Side-chain requirements of a minibinder against a thioesterase family protein

The site on this target, a thioesterase family protein from Alphaproteobacteria, posed a problem of mixed chemistry. Nonpolar helical side chains lay beside a strand edge, flanked by loops and charged residues. A binder had to cover the nonpolar surface while compensating any polar groups that it cut off from water.

The target sequence was: MVSPEWIDSNEHMNVSRYDQLFDAAESAFYASCGIDRRLQVQRRGLFRLEKHLRYQREMRLGAGIAITTQLIWTDLKRVHVFHEMWDGDEGYRAATMECMAIHVNLETRKPVTFDVPLVRDRIEAMARAHAALPLPDGAGRSVGRASAR

The starting design, an 81-residue minibinder, was: MSSRITKEDIREVVKEGKKLKREIKKKGMTKKEIKALLEEKYDPIVHSPEPPTFVFDDDESPEELLLFSPFLNLFDVRKKR

Predicted complex (target, then binder):
Amino acid sequence: MVSPEWIDSNEHMNVSRYDQLFDAAESAFYASCGIDRRLQVQRRGLFRLEKHLRYQREMRLGAGIAITTQLIWTDLKRVHVFHEMWDGDEGYRAATMECMAIHVNLETRKPVTFDVPLVRDRIEAMARAHAALPLPDGAGRSVGRASAR
Amino acid sequence: MSSRITKEDIREVVKEGKKLKREIKKKGMTKKEIKALLEEKYDPIVHSPEPPTFVFDDDESPEELLLFSPFLNLFDVRKKR
């Protein structure tokens, strides 16, 4: 069994572990939309422009962890996502990560609208589904979105 | 009940995610089998309008994080209630 060497001696999860878990969830989210090696072989990439972490509460060792990911908006070139980390025993939100990313043609090195059909179709479907949901508390404060006043 | 995501939602999705992980380990599934299962059964586009939810344990290795992360949607746990 792997020792949890990143867990500190005061029985709470280390801050660096929050970052690691958020990155895993974001990679899985993008992979579900075809944004992985399938996109790379098409000479396209998605690059993070902004990343904002907020730590709200410590997480205890041994609790299961849930990360929810909501697509906040997209113009089919940029993608704005909001991740929330939750304690599995007590159900509180421990942290958030809000990201803006941009789709790039790797040959021209310029931003481009999603043009790999799998990715475009999945991002559009996700955006439609998530548009009906309330915004997560704290979303839209930190990234450069035009909807801020 | 007025909150977007309730404490009960979180407890249920974590419980279901841990249960799924235990069953995968018990069956001795290969990495390819796990990925095929997750893509078939838990594709967020096909199965839920709710935000994808990824379940982790605090002691998982980086390799395990990539393998087990995409498991359950909150919509699916709400339907079971």

All structures and changes in binding described here were computed, not measured. In each round, substitutions were made in the reference, the best design up to that point, and the variant was compared with it.

1. T53A+F54N altered the binder's strand, where Thr53 rested on target Thr68, and Phe54 covered target Ala25, Ala28 and Phe29 while pairing with the Ile67 backbone. The variant showed a large loss of predicted affinity. It could not be placed reliably on the target. Loss of aromatic packing was a plausible cause, although the two substitutions were not separated.

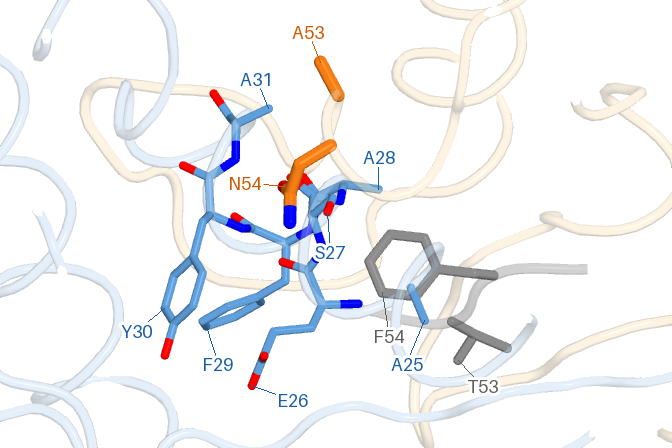
T53A+F54N laid onto the reference pose near target Ala25, Ala28 and Phe29, with old side chains gray, new ones orange and target residues blue. Here and below, any dashes link polar atoms that lie close in one sampled model; a bond that most other predictions lack is treated as absent in the text.

2. D43N+D59Y+E60L replaced three acidic binder residues: Asp43 had no steady partner, Asp59 grazed target Arg17, and the Glu60 backbone hydrogen-bonded to that arginine. This binder was predicted to underperform the reference by a wide margin. No dependable pose emerged, so any role for the lost negative charge remained an inference.

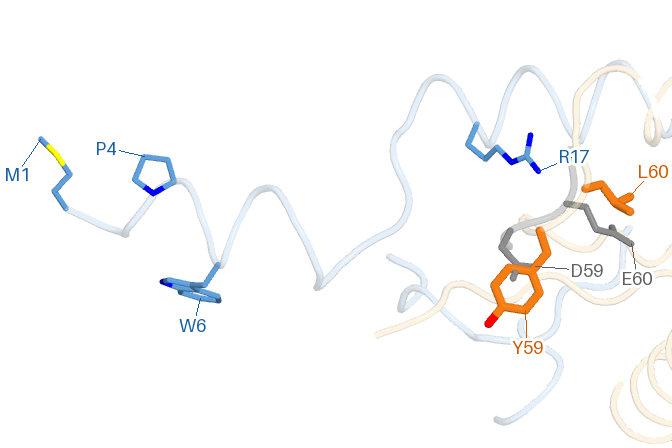
D59Y+E60L with target Met1, Pro4, Trp6 and Arg17.

3. Before R4A+F56L+D59I, binder Arg4 hydrogen-bonded to target Gln70 and formed a salt bridge with Glu84. Binder Phe56 lay against target Leu21, Ala24, Ala25 and Ile67, and binder Asp59 brushed target Arg17. The substitutions appeared to impair modelled binding severely. The pose became uncertain, perhaps because a polar anchor and an aromatic one were removed together.

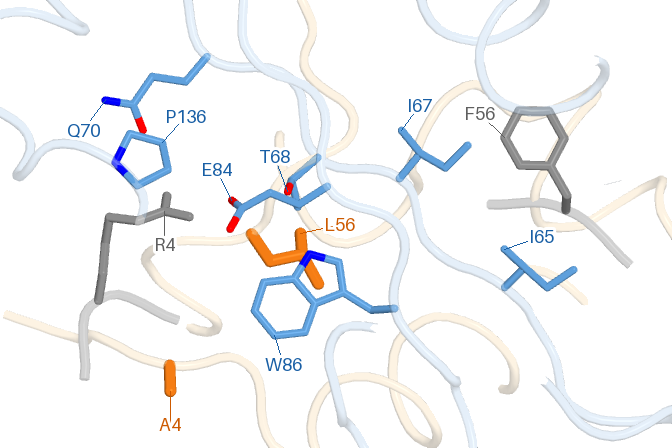
R4A+F56L laid onto the reference pose, with target Ile65, Ile67, Gln70 and Glu84.

4. K18R+E60D+L65M changed binder Lys18, which skimmed the target's Gly62 to Gly64 loop; Glu60, backbone-bonded to target Arg17; and Leu65, which touched target Leu21. The prediction was a better binder, and it became the reference. Arg18 now hydrogen-bonded to the target's Gly62 backbone, Asp60 kept the existing bond, and Met65 spread over target Gln20, Leu21 and Ala24. Either the new bond or methionine's flexible reach could have contributed.

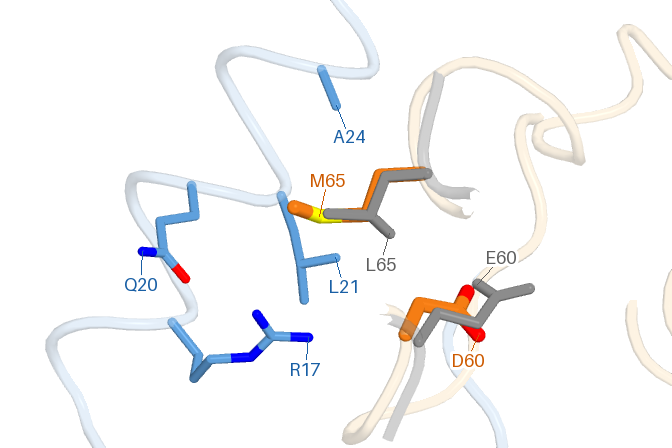
E60D+L65M with target Arg17, Gln20, Leu21 and Ala24.

5. D57P+D60I fell in the loop after the binder's strand, where Asp57 lightly touched target Arg17, Gly64 and Ile65, and the Asp60 backbone bonded to target Arg17. Predicted affinity dropped sharply. Pro57 only grazed target Gly64, and Ile60 lost the hydrogen bond. Binder Arg18 gained a salt bridge with target Asp89, but packing thinned elsewhere, suggesting that a stiffer, less polar loop seated the binder differently.

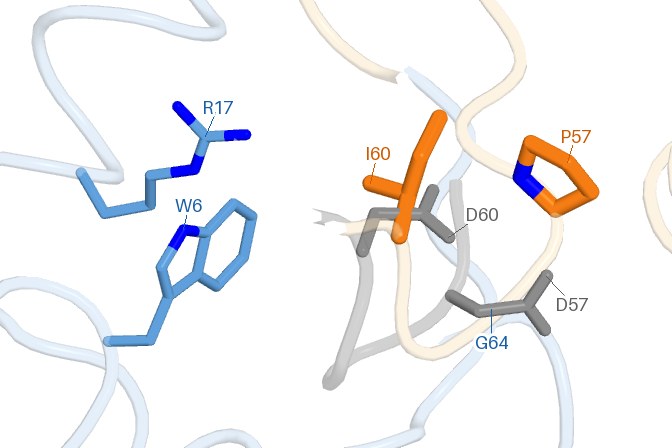
D57P+D60I with target Trp6, Arg17 and Gly64, the old binder laid onto the new pose.

6. K7N+P52V+D58Y replaced binder Lys7, lying on target Glu90 and Gly91; Pro52, on target Phe29 and Thr69; and Asp58, which touched target Met13 and Leu61 and bonded to Arg17 and Gly62. This binder roughly matched the reference in predicted affinity and was not retained. Asn7 kept target Gly91, Val52 reached target Met126, and Tyr58 leaned on target Arg17 but gave up the Gly62 bond. Gains and losses may have cancelled.

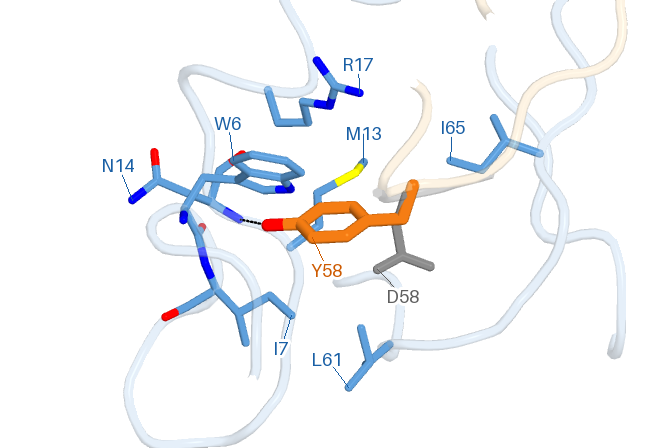
D58Y with target Met13, Arg17 and Leu61.

7. P52V+F56Y changed binder Pro52, on target Phe29 and Thr69, together with Phe56, on target Leu21, Ala24, Ala25 and Ile67. The pair appeared to have little effect on computed binding, and the reference stood. Val52 again reached target Met126, while Tyr56 preserved the ring's packing and added a hydrogen bond to the target's Ala25 backbone. That bond may only have repaid the cost of desolvating the hydroxyl.

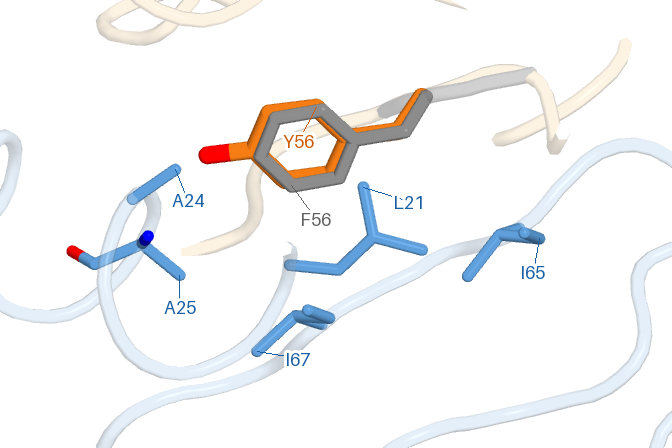
F56Y with target Leu21, Ala24, Ala25, Ile65 and Ile67.

8. E50S+D59E involved binder loop residues Glu50 and Asp59, in glancing contact with target His130 and Arg17, respectively. The prediction was essentially no change in binding, and the reference was kept. Both new residues remained at the margin, where exchanging one polar group for another presumably cost little.

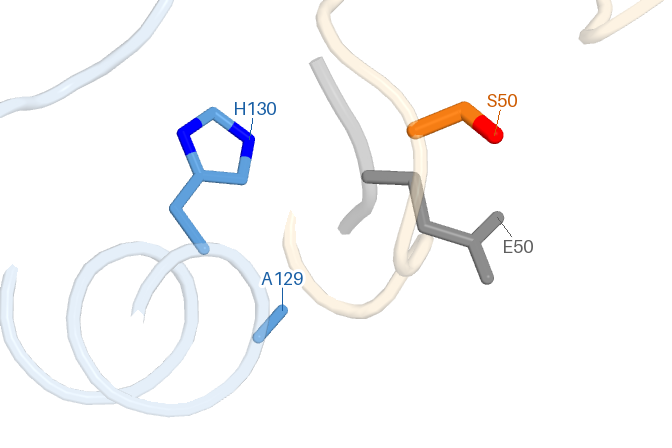
E50S with target Ala129 and His130.

9. D43E+D58Q lengthened binder Asp43, by now salt-bridged to target Arg122, and Asp58, which lay on target Met13 and Leu61 and bonded to Arg17 and Gly62. The variant gained predicted affinity and became the reference. Glu43 kept the bridge. Gln58 hydrogen-bonded to the backbone of target Arg60, Gly62 and Ala63 and packed along that loop, while binder Val46 gained a backbone bond to target Met126. An amide, able both to donate and to accept hydrogen bonds, plausibly suited the loop, although neither substitution was tested alone.

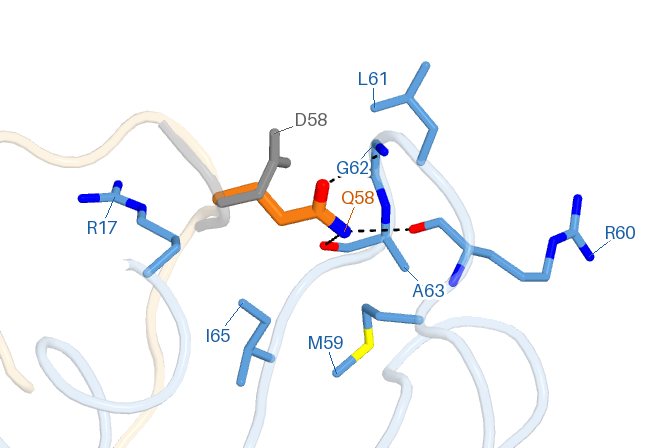
D58Q with target Arg17, Ile65 and the loop from Met59 to Ala63.

10. R11L+E39R+Y42L altered the binder's helices. Arg11 had bonded to the target's Asp89 backbone, Glu39 had bridged target Arg38 and Arg122, and Tyr42 had covered target Ala31 and Ser32. This binder was predicted to underperform the reference. Leu11 offered only packing, Leu42 kept only target Ser32, and Arg39 sat close to target Arg38. Charge repulsion probably compounded the lost bonds.

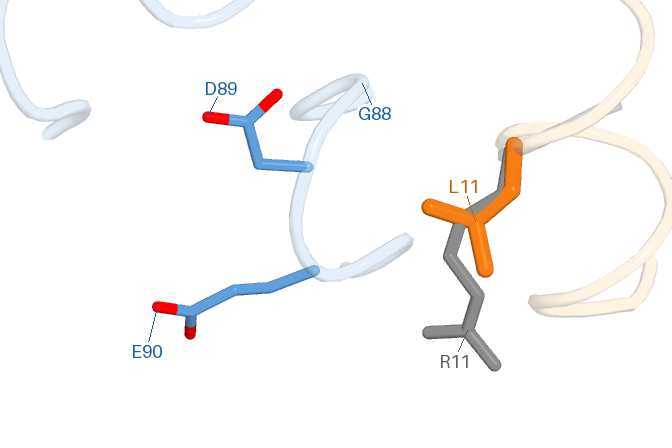
R11L with target Gly88, Asp89 and Glu90.

11. R4L+D60V replaced binder Arg4, which engaged target Gln70, Glu84, Pro134 and Pro136, and Asp60, backbone-bonded to target Arg17. The substitutions appeared to impair predicted binding. Val60 kept its bond, but Leu4 found no steady partner, and binder Glu39 lost its salt bridges. Leucine's inability to replace arginine's polar interactions was a likely contributor.

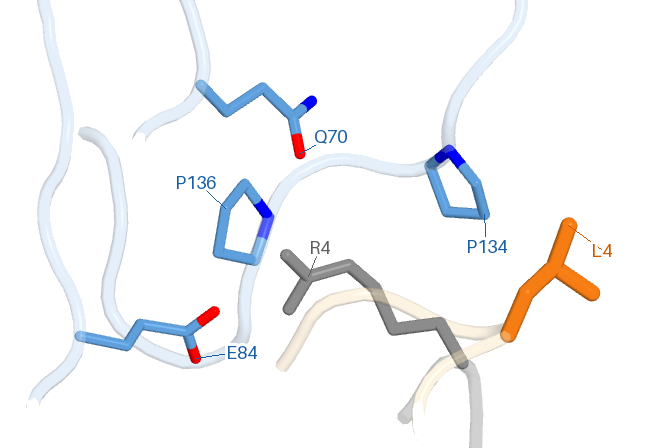
R4L with target Gln70, Glu84, Pro134 and Pro136.

12. P52S+V55A changed binder Pro52, seated on target Phe29 and Thr69, and Val55, which scarcely reached target Ile65. The computed result was a worse binder. Ser52 kept its backbone bond to target Thr69 but no longer packed against it, Ala55 stayed peripheral, and the bridges from binder Glu39 disappeared. Since valine had been tolerated at position 52, serine may have been too small or too polar.

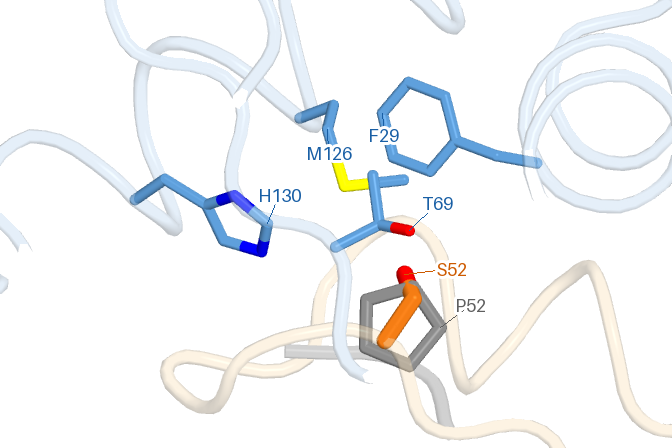
P52S with target Phe29, Thr69, Met126 and His130.

13. E43L+D60Y exchanged binder Glu43, paired with target Arg122, and Asp60, whose backbone bonded to target Arg17. A large loss of predicted affinity followed. Leu43 made no stable contact and binder Val46 lost its bond to target Met126, whereas Tyr60 retained its backbone bond. The broken salt bridge offered one explanation. However, every variant with a hydrophobic residue at position 60 had also fared poorly, so charge there may have mattered.

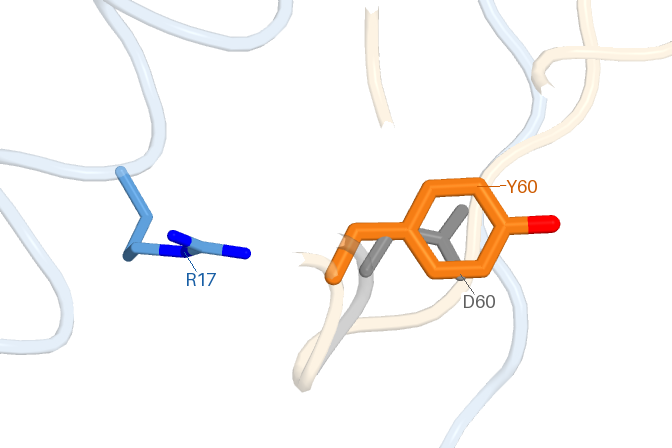
D60Y with target Arg17.

14. I5E+S48M+F71A affected binder loops, where Ile5 lay on target Thr68 and Trp86, Ser48 brushed target Ala129 and His130, and Phe71 touched target Ala28. This binder fell below the reference in predicted affinity. Glu5 and Ala71 had no steady partners, Met48 remained marginal, and binder Arg4 lost its bridge to target Glu84. New packing elsewhere apparently did not compensate.

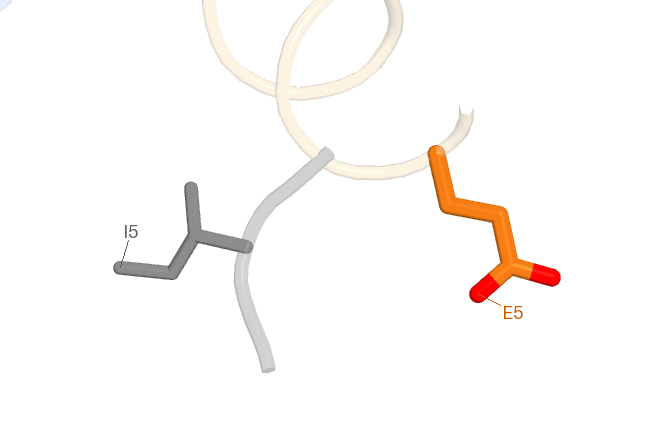
I5E, with the old binder laid onto the new pose and no target residue near enough to be drawn.

15. P52N+Q58N replaced binder Pro52, on target Phe29 and Thr69, and Gln58, bonded to the backbone of target Arg60, Gly62 and Ala63. The pair appeared to weaken modelled binding. Asn52 touched target Phe29 and Met126, while Asn58 lost those loop bonds and lay on target Met13 and Leu61. The shorter amide may have had unsuitable geometry, and a polar residue at position 52 may have added to the cost.

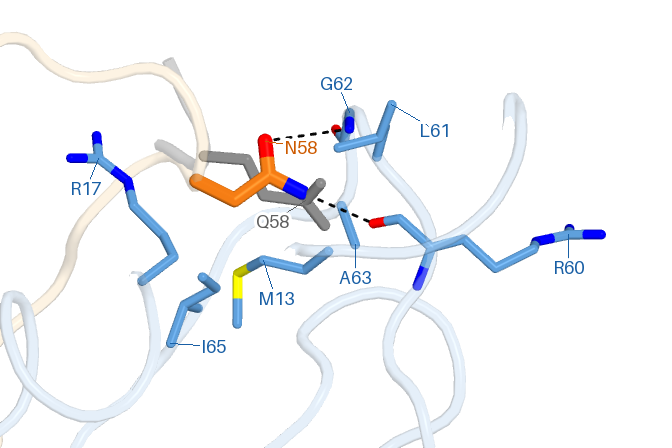
Q58N with target Met13, Arg17 and the loop from Arg60 to Ala63.

16. Y42D+Q58S changed binder Tyr42, on target Ala31 and Ser32, and Gln58, on the target's Arg60 to Ala63 loop. The prediction was a weaker binder. Asp42 formed salt bridges with target Arg38 and Arg122, but binder Glu39 lost its own. Ser58 still bonded to target Gly62 and Ala63, with less packing. Aromatic contact thus seemed to have been surrendered for bridges that merely changed hands.

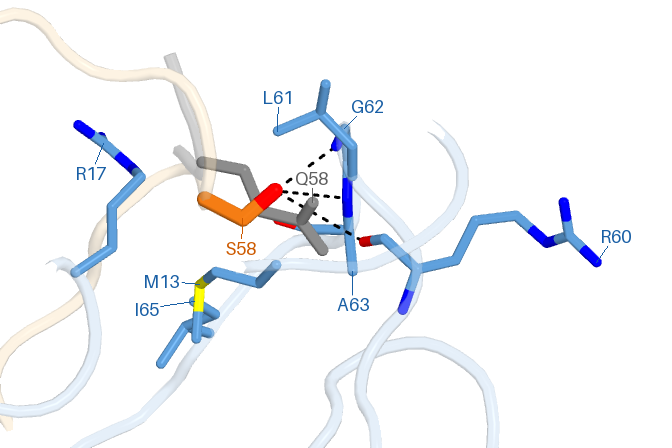
Q58S with target Met13, Arg17, Gly62 and Ala63.

17. R4W+V14K replaced binder Arg4, engaged with target Gln70, Glu84, Pro134 and Pro136, and Val14, set against target Gly64, Ala66 and Gly88. Predicted affinity fell steeply. Trp4 only grazed target Gln70, Lys14 retained only target Gly64, and binder Arg11 lost its bond to target Asp89. Bulk was probably no substitute for arginine's charge, and lysine may have fitted poorly against so close a surface.

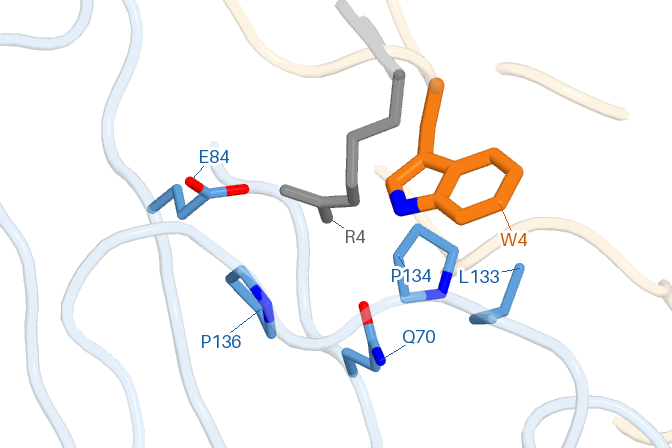
R4W with target Gln70, Glu84, Leu133, Pro134 and Pro136.

18. Y42F+T53V+Q58S altered binder Tyr42, on target Ala31 and Ser32; Thr53, on target Thr68; and Gln58, on the target's Arg60 to Ala63 loop. This binder was predicted to roughly match the reference, which was retained. Phe42 preserved the ring's contacts, Val53 added target Ala66, and Ser58 bonded to the backbone of target Arg60, Gly62 and Ala63. Tolerance of serine here pointed toward Y42D as the liability in round 16, although compensation by the other substitutions remained possible.

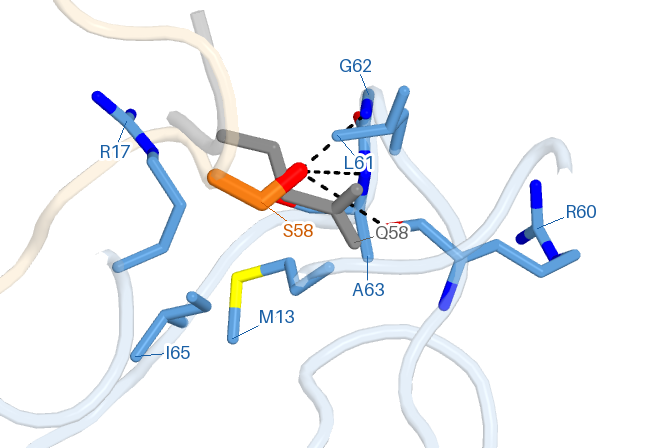
Q58S with target Met13, Arg17, Arg60, Gly62, Ala63 and Ile65.

The best design overall came from round 9 and carried K18R+D43E+D58Q+E60D+L65M. Its interface was modelled with confidence, and it was predicted to bind far better than the starting design.

Its sequence was: MSSRITKEDIREVVKEGRKLKREIKKKGMTKKEIKALLEEKYEPIVHSPEPPTFVFDQDDSPEEMLLFSPFLNLFDVRKKR

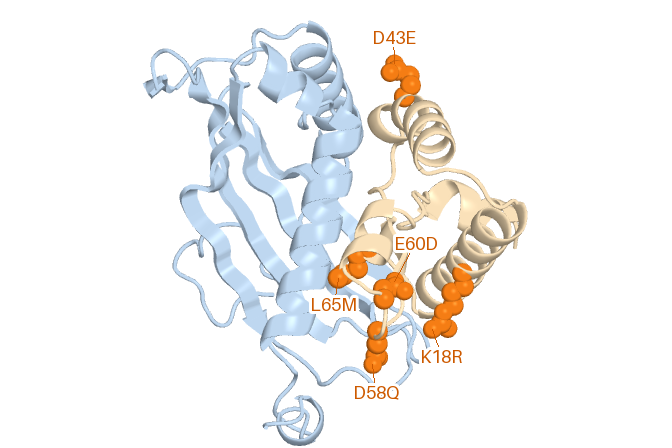
The final complex, with the target pale blue, the binder pale orange and side chains that differ from the start shown as orange spheres.

Because substitutions were always combined, preferences at single positions remained inferences. The predictions favored a binder paired through its backbone with target Ile65, Ile67 and Thr69, presenting aromatic rings at positions 54 and 56 to the neighboring helix, with proline or valine at 52. Around this core they favored binder Arg4 beside target Gln70 and Glu84, nonpolar residues at 5 and 14, an aromatic ring at 42, and methionine at 65. Acidic residues were preferred at binder positions 39 and 43, facing the target's Arg38 and Arg122 patch, and at 59 and 60, near target Arg17. Glutamine, or possibly serine, at binder position 58 suited the backbone of the target's Arg60 to Ala63 loop. The predictions disfavored variants that removed the strand's rings, replaced binder Arg4, made position 52 polar or 60 hydrophobic, put charge at 5, 14 or 42, or set a positive side chain against the target's arginines.